The starting design was a helical minibinder of 70 residues, lying against the C-terminal part of a ribbon-helix-helix CopG family protein from Leptogranulimonas caecicola. All structures and binding effects described here were computed, not measured, and may be mistaken.

Target sequence: MAMTSTAIRFAPEERQWIQAYADMQGKSFSEVVREAVLEAVEDACDLAAYRDALAEDDGTRYSLEEVIEAAMKAE

Starting design: GLKEEVKEIIMKLIVKKDIKEVEKDPEKYIYEFAKILIKFIPLENEKKVEKILKIARKILKEIIEEYKKQ

Co-folded model of the target and the binder:
């Protein structure tokens, strides 16, 4: 996969903290930053999806077995 | 436990789906999972919902990666 680069500035203290954390995890600086940012974006998108689903909710509730059966049928 | 219950739901949502299509739009399956979650669990605590969604996303990623090893 082709990667593009983007410059991001950190204060010297921030850079030191991130590098120390990366060393503890056995990861590069770039890996830590990339993983953290992508996880934050995914979490935000998933929460937005939940809020969208909640807005569409009609108030009906089901037992766990009923919900699983409904999900299998609703392809 | 909770993780096993989440996994069961995720597996059923993606059964009969082309895993390549699941990989292209995983948020779709998180949305479908969220609809199920709302119907089953009292949703008074969004902090708990955030944790459950993280578990679901992690499981979905694990399934996708396992499929690619084949």
């Amino acid at each position: 996969m082709a990667m593009t680069s983007t410059a991001i500035r950190f204060a010297p203290e921030e850079r030191q903290w991130i590098q120390a954390y990366a060393d503890m995890q056995g990861k590069s600086f770039s890996e830590v930053v990339r993983e953290a940012v992508l996880e934050a974006v995914e979490d935000a998108c998933d929460l937005a999806a939940y809020r969208d689903a909640l807005a569409e909710d009609d108030g009906t509730r089901y037992s766990l077995e009923e919900v699983i059966e409904a999900a299998m049928k609703a392809e | 436990g909770l993780k096993e219950e989440v996994k069961e739901i995720i597996m059923k949502l993606i059964v009969k789906k082309d895993i390549k299509e699941v990989e292209k739009d995983p948020e779709k399956y998180i949305y479908e999972f969220a609809k199920i979650l709302i119907k089953f669990i009292p949703l008074e605590n969004e902090k708990k919902v955030e944790k459950i969604l993280k578990i679901a996303r992690k499981i979905l990623k694990e399934i996708i990666e396992e499929y690619k090893k084949q």

The binder's fourth helix faced an acidic stretch of the target, forming salt bridges to Glu42, Asp43 and Asp46 and resting against Leu47 and Tyr50. Its third helix ran past the target's Tyr50 and Ala53 to the loop from Asp57 to Tyr62. The end of that helix, together with the first, met a nonpolar patch on the target's last helix, from Leu64 to Met72.

The first trial changed the binder's Glu8, which lay against the target's Ile68, to Ile. The prediction was that this helped binding. Ile8 made no lasting contact itself, but the binder's Ile10 reached the target's Val67, and its Leu13 reached Ala71 and Met72. Removing a charge beside this nonpolar patch may have let the helix settle differently. The variant became the current lead.

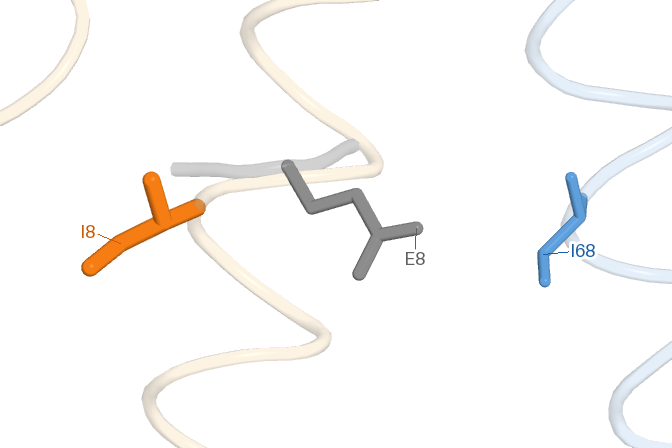
Glu8 to Ile near the target's Ile68, with the old side chain gray, the new one orange and target residues blue. Here and below, any dashes link polar atoms that lie close in one sampled model; the discussion ignores those that don't recur across predictions.

Next the binder's Glu46, which formed a salt bridge with the target's Arg51, became Asn. Predicted binding strength was about level with the current lead, which stayed in place. Asn46 hydrogen-bonded to the same arginine, suggesting that a negative charge was dispensable here.

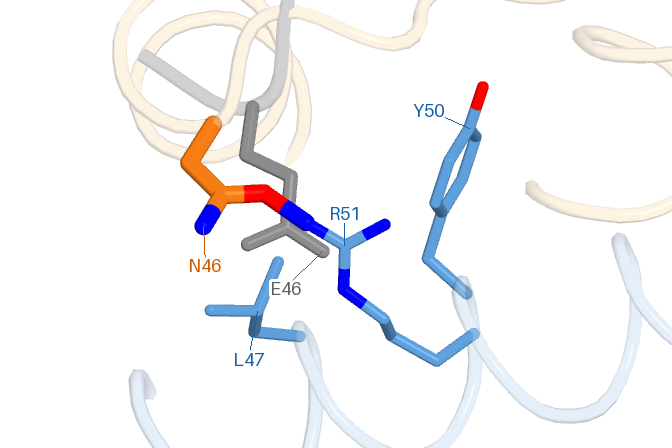
Glu46 to Asn, with the target's Leu47, Tyr50 and Arg51.

The binder's Lys39 was then changed to Val. The lysine had salt bridges to the target's Asp57 and Asp58, a hydrogen bond to Thr60 and a backbone pairing with Tyr62. The variant was predicted to be a far poorer binder than the current lead, and could not be placed reliably on the target. Valine cannot pair with aspartates, and its branching may also have disturbed the backbone pairing.

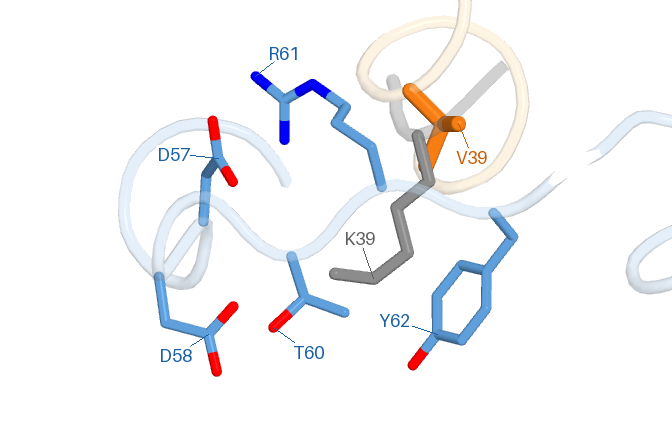
Lys39 to Val, with the target's Asp57, Asp58, Thr60, Arg61 and Tyr62.

Another trial at the binder's Glu46, still paired with the target's Arg51, changed it to Ile. Affinity was estimated to be higher than that of the current lead. Ile46 only brushed the target's Leu47 and Tyr50, while the binder's Glu5 and Ile8 gained contacts on the target's last helix. A nonpolar side chain may suit these neighbors better than Glu or Asn, though such light contact is an incomplete explanation. The current lead now carried Ile8 and Ile46.

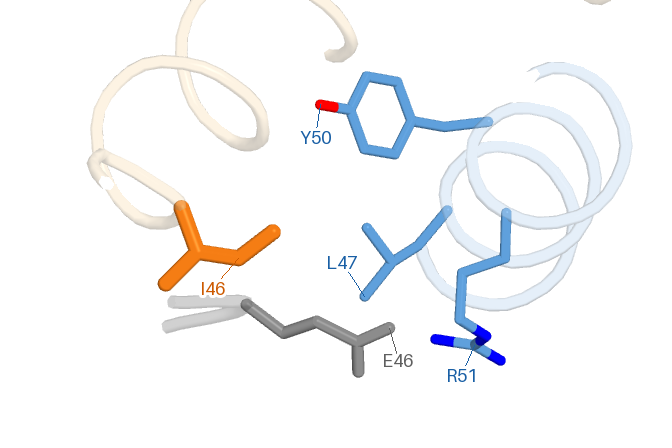
Glu46 to Ile, with the target's Leu47, Tyr50 and Arg51.

One trial combined Lys12 to Gln, Ile38 to Leu, Phe40 to Trp and Leu53 to Phe in the binder. On the target, the old residues had touched, respectively, Ala71; Tyr50, Ala53, Leu54 and Asp57; Leu64 and Val67; and Leu47 and Tyr50. In silico, affinity declined sharply relative to the current lead. Leu38 and Trp40 kept the same partners, Gln12 added the target's Met72, and Phe53 traded its Leu47 for Asp46. An aromatic ring beside a carboxylate may have been a poor exchange, but no single substitution could be blamed.

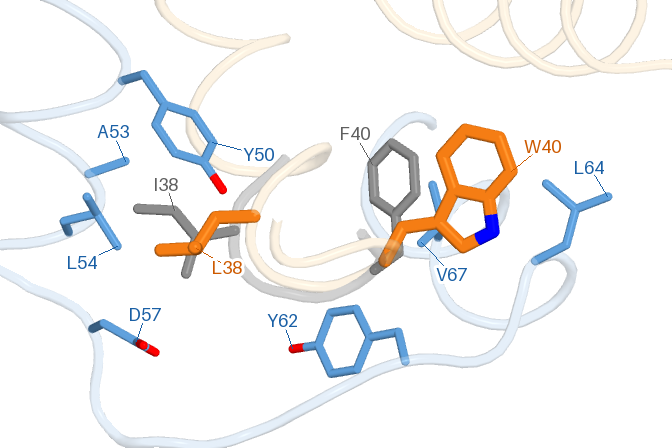
Ile38 to Leu and Phe40 to Trp, with the target's Tyr50, Ala53, Leu54, Asp57, Tyr62, Leu64 and Val67.

The next set was Glu5 to Phe, Leu37 to Ile, Glu50 to Asp and Arg57 to Gln. The binder's Glu5 had rested on the target's Leu64 and Ile68, Leu37 on Tyr50, and Glu50 lightly on Leu47, while Arg57 touched Glu42 and paired with Asp46. Given these substitutions, binding was expected to be greatly diminished. No dependable complex emerged. The lost salt bridge was one plausible cause among several.

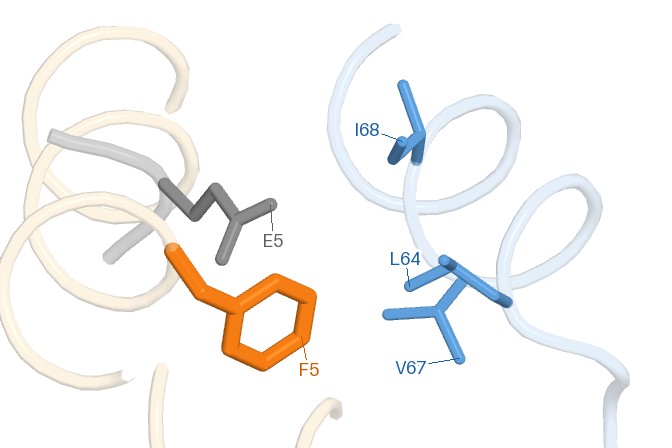
Glu5 to Phe, with the target's Leu64, Val67 and Ile68.

Phe40 to Trp was then tried alone, where the binder's phenylalanine sat on the target's Leu64 and Val67. The calculation suggested that it hurt binding. Trp40 kept both partners, but the binder's Glu5 and Ile9 lost the target's Ile68 while Lys12 gained it. The larger ring may have nudged the first helix out of position.

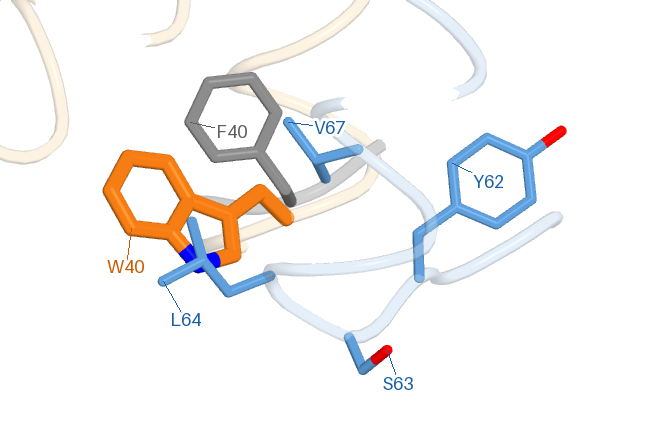
Phe40 to Trp, with the target's Tyr62, Ser63, Leu64 and Val67.

The binder's Ala34, resting on the target's Tyr50, was changed to Ser. Computed binding strength was close to that of the current lead, which was retained. Ser34 kept the contact, so the site apparently accepted either small side chain.

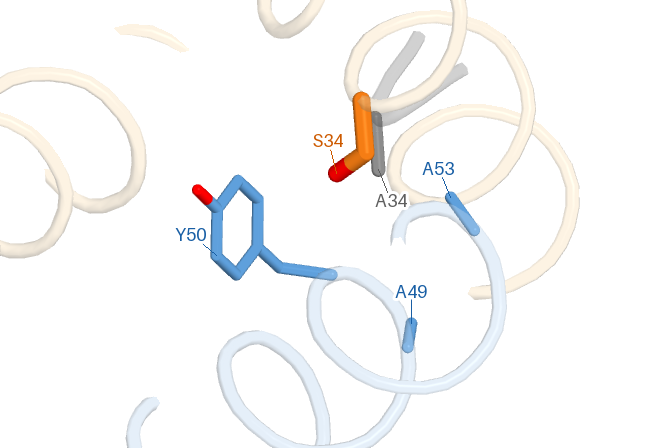
Ala34 to Ser, with the target's Ala49, Tyr50 and Ala53.

Glu5 to Tyr, Leu13 to Tyr, Lys39 to Ala and Phe40 to Leu came together. These binder residues had met, respectively, the target's Leu64 and Ile68; Ala71; Asp58 and Tyr62; and Leu64 and Val67. The prediction was for a poorer binder than the current lead. Tyr5 kept only the target's Leu64, Tyr13 added its Ala70, and Leu40 added its Ser63. Ala39 preserved the backbone pairing with the target's Tyr62 but gave up the salt bridge. That loss may have contributed, although the complex could evidently form without the lysine.

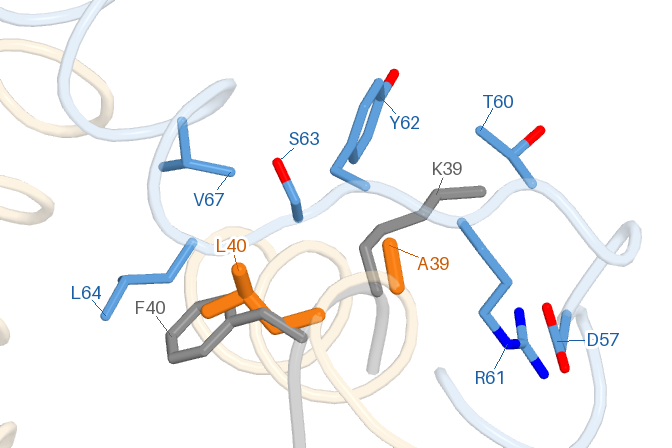
Lys39 to Ala and Phe40 to Leu, with the target's Asp57, Thr60, Arg61, Tyr62, Ser63, Leu64 and Val67.

The binder's Ile9, nestled against the target's Val67 and Ile68, became Trp. Affinity was estimated to be far below that of the current lead. Trp9 held only Val67, and the binder's Glu5 and Ile8 also came away from the target's last helix. The ring was probably too bulky for the two helices to lie close.

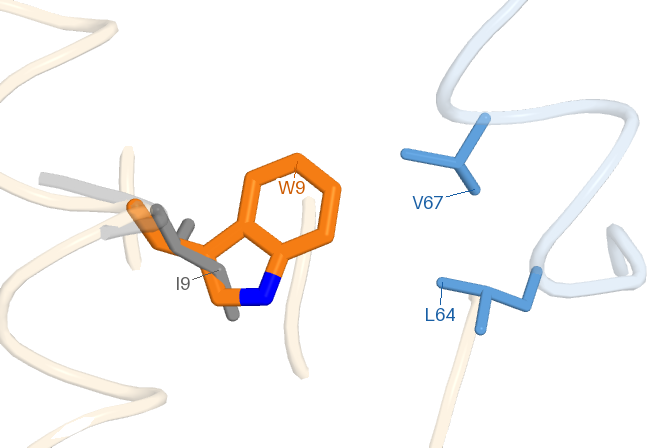
Ile9 to Trp, with the earlier binder overlaid on the new pose beside the target's Leu64 and Val67.

Phe40 to Leu was then tried singly, again at the binder's contact with the target's Leu64 and Val67. In silico, affinity declined relative to the current lead. Leu40 touched the same pair, so the contacts offered no clear reason. With both a smaller and a larger residue faring worse, phenylalanine perhaps fitted best in these surroundings.

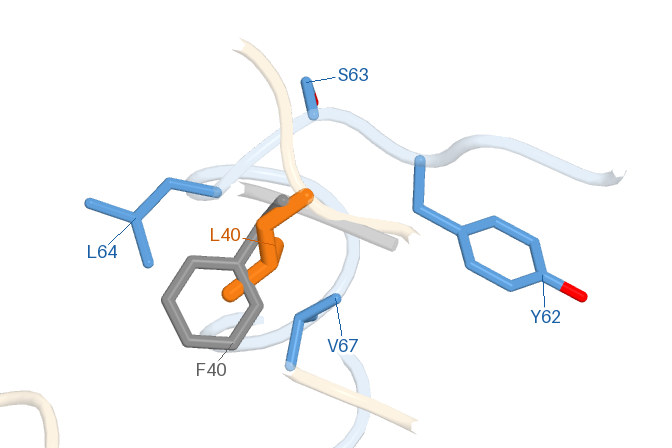
Phe40 to Leu, with the target's Tyr62, Ser63, Leu64 and Val67.

The binder's Lys54, which formed a salt bridge with the target's Asp43, was changed to Asn. Much weaker binding was expected, and the variant's placement was uncertain. Short, neutral asparagine probably could not replace a long, positive side chain facing this acidic surface.

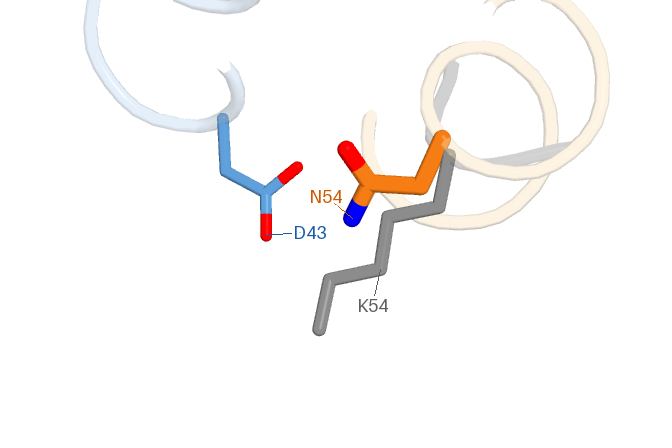
Lys54 to Asn, overlaid on the earlier design's pose beside the target's Asp43.

One helical turn along, the binder's Arg57 became Leu. The arginine had leaned on the target's Glu42 and paired with Asp46. The prediction was that this hurt binding badly, and no trustworthy arrangement was found. Leucine offers these carboxylates neither charge nor hydrogen bonds, and the earlier set containing Gln57 had likewise removed the charge.

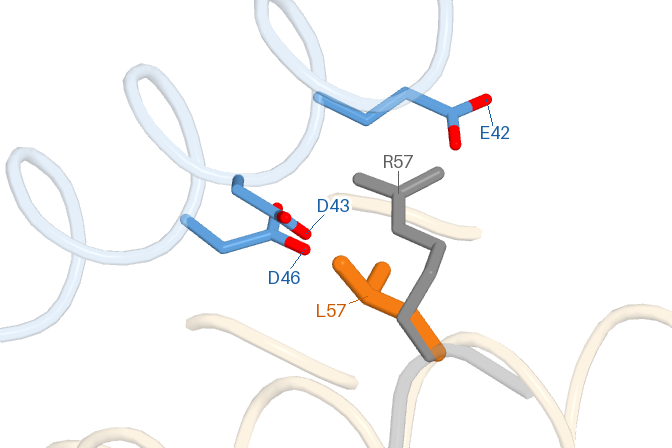
Arg57 to Leu, overlaid on the earlier design's pose beside the target's Glu42, Asp43 and Asp46.

Tyr31 to Lys replaced a binder residue that covered the target's Ala49, Asp52 and Ala53 and hydrogen-bonded to Glu56. Predicted binding strength was far lower than for the current lead. Lys31 touched only Ala49 and formed no salt bridge, despite the nearby acids. The site seemed to need the ring's broad face and hydroxyl more than a positive charge.

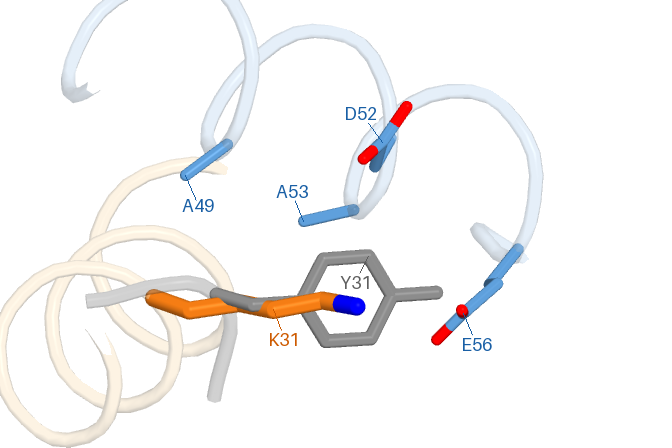
Tyr31 to Lys, with the target's Ala49, Asp52, Ala53 and Glu56.

The binder's Lys12, lying against the target's Ala71, was changed to Ile. The modelled variant was likely a much poorer binder than the current lead. Ile12 kept Ala71 and added the target's Ile68, but the binder's Ile9 lost Val67 and Ile68, and its Glu5 lost Ile68. A stiff, branched residue may have displaced its neighbors where flexible lysine could adapt.

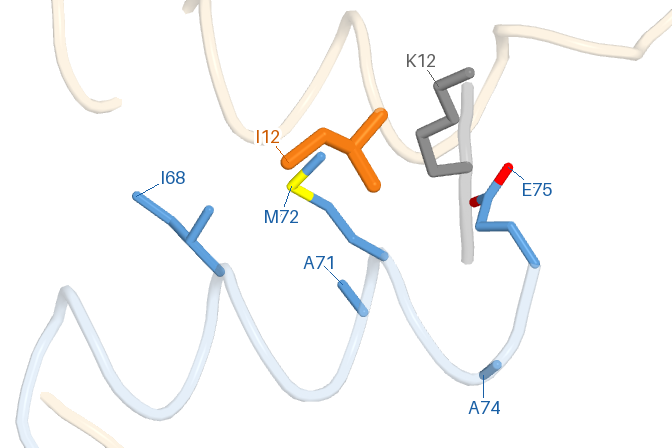
Lys12 to Ile, with the target's Ile68, Ala71, Met72, Ala74 and Glu75.

Ile30 to Asn altered the binder's contact with the target's Asp46. Affinity was estimated to be much lower than that of the current lead, and the complex could not be modelled with confidence. That lone contact hardly explains so large a loss. Isoleucine may also have supported the binder's own helix, which asparagine tends to do poorly.

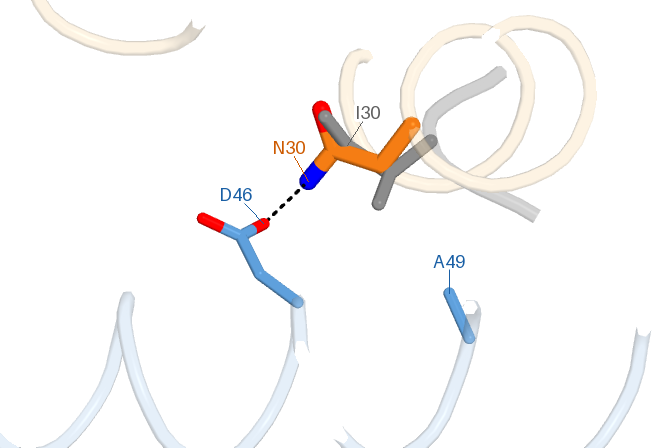
Ile30 to Asn, with the target's Asp46 and Ala49.

Another trial joined Ala34 to Ser, Ile36 to Leu, Phe40 to Trp and Lys54 to Arg. The binder's Ala34 had touched the target's Tyr50, Ile36 had grazed Val67, Phe40 had sat on Leu64 and Val67, and Lys54 had paired with Asp43. In silico, affinity improved over the current lead. Ser34 and Trp40 kept their partners, Leu36 settled on the target's Val67 and Ala71, and Arg54 bridged to both its Glu39 and Asp43. Alone, Ser34 had been neutral and Trp40 unfavorable, so the gain plausibly came from Leu36, Arg54 or the way the substitutions worked together. All four were carried into the current lead.

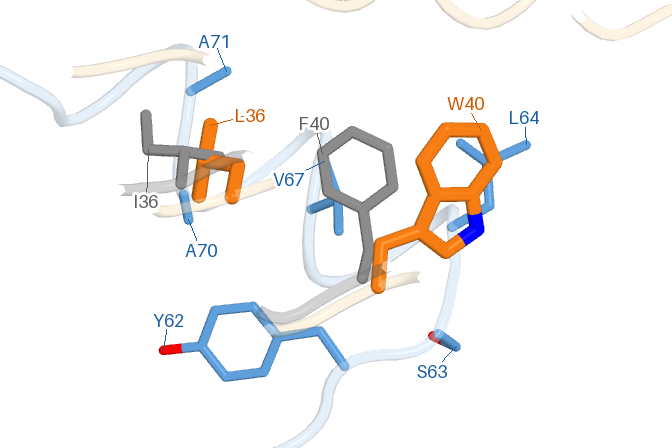
Phe40 to Trp and Ile36 to Leu, with the target's Tyr62, Ser63, Leu64, Val67, Ala70 and Ala71.

The binder's Val15, which had no persistent contact with the target, became Glu. Binding was expected to be essentially unaltered. Glu15 just skimmed the target's Met72, consistent with a position at the rim of the interface, and it was not kept.

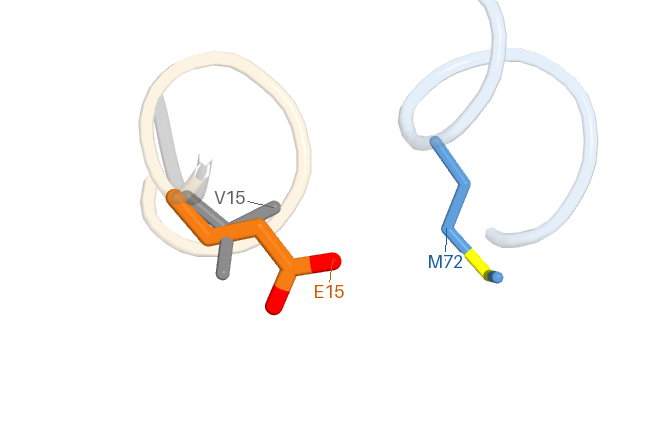
Val15 to Glu, with the target's Met72.

The best design overall therefore carried Ile8, Ser34, Leu36, Trp40, Ile46 and Arg54. It was predicted to bind far better than the starting design, and its interface was modelled with confidence.

Final design: GLKEEVKIIIMKLIVKKDIKEVEKDPEKYIYEFSKLLIKWIPLENIKKVEKILRIARKILKEIIEEYKKQ

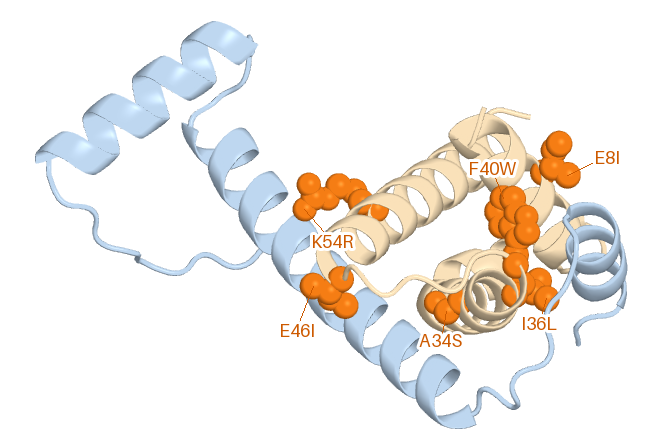
The final complex, with the target pale blue, the binder pale orange and side chains that differ from the start as orange spheres.

Taken together, the predictions favored long, positive side chains facing the target's acids: Lys or Arg at binder position 54 for Asp43, Arg57 for Asp46, and Lys39 for Asp58, with its backbone paired to the target's Tyr62. Every variant that removed one of these charges fared worse. Around the target's Leu47, Tyr50 and Ala53, they favored nonpolar cover, supplied by the binder's Ile38, Leu53 and Ile46, along with a small residue at 34 and the retention of Ile30 and Tyr31.

Against the target's last helix, the predictions favored close fit over added bulk or greasiness. That meant Ile at binder positions 8 and 9, flexible Lys12, an aliphatic residue at 36 and an aromatic one at 40, where Trp came out ahead only alongside other substitutions. They argued against Trp at 9, Ile at 12, Asn at 30, Lys at 31 and Leu at 40.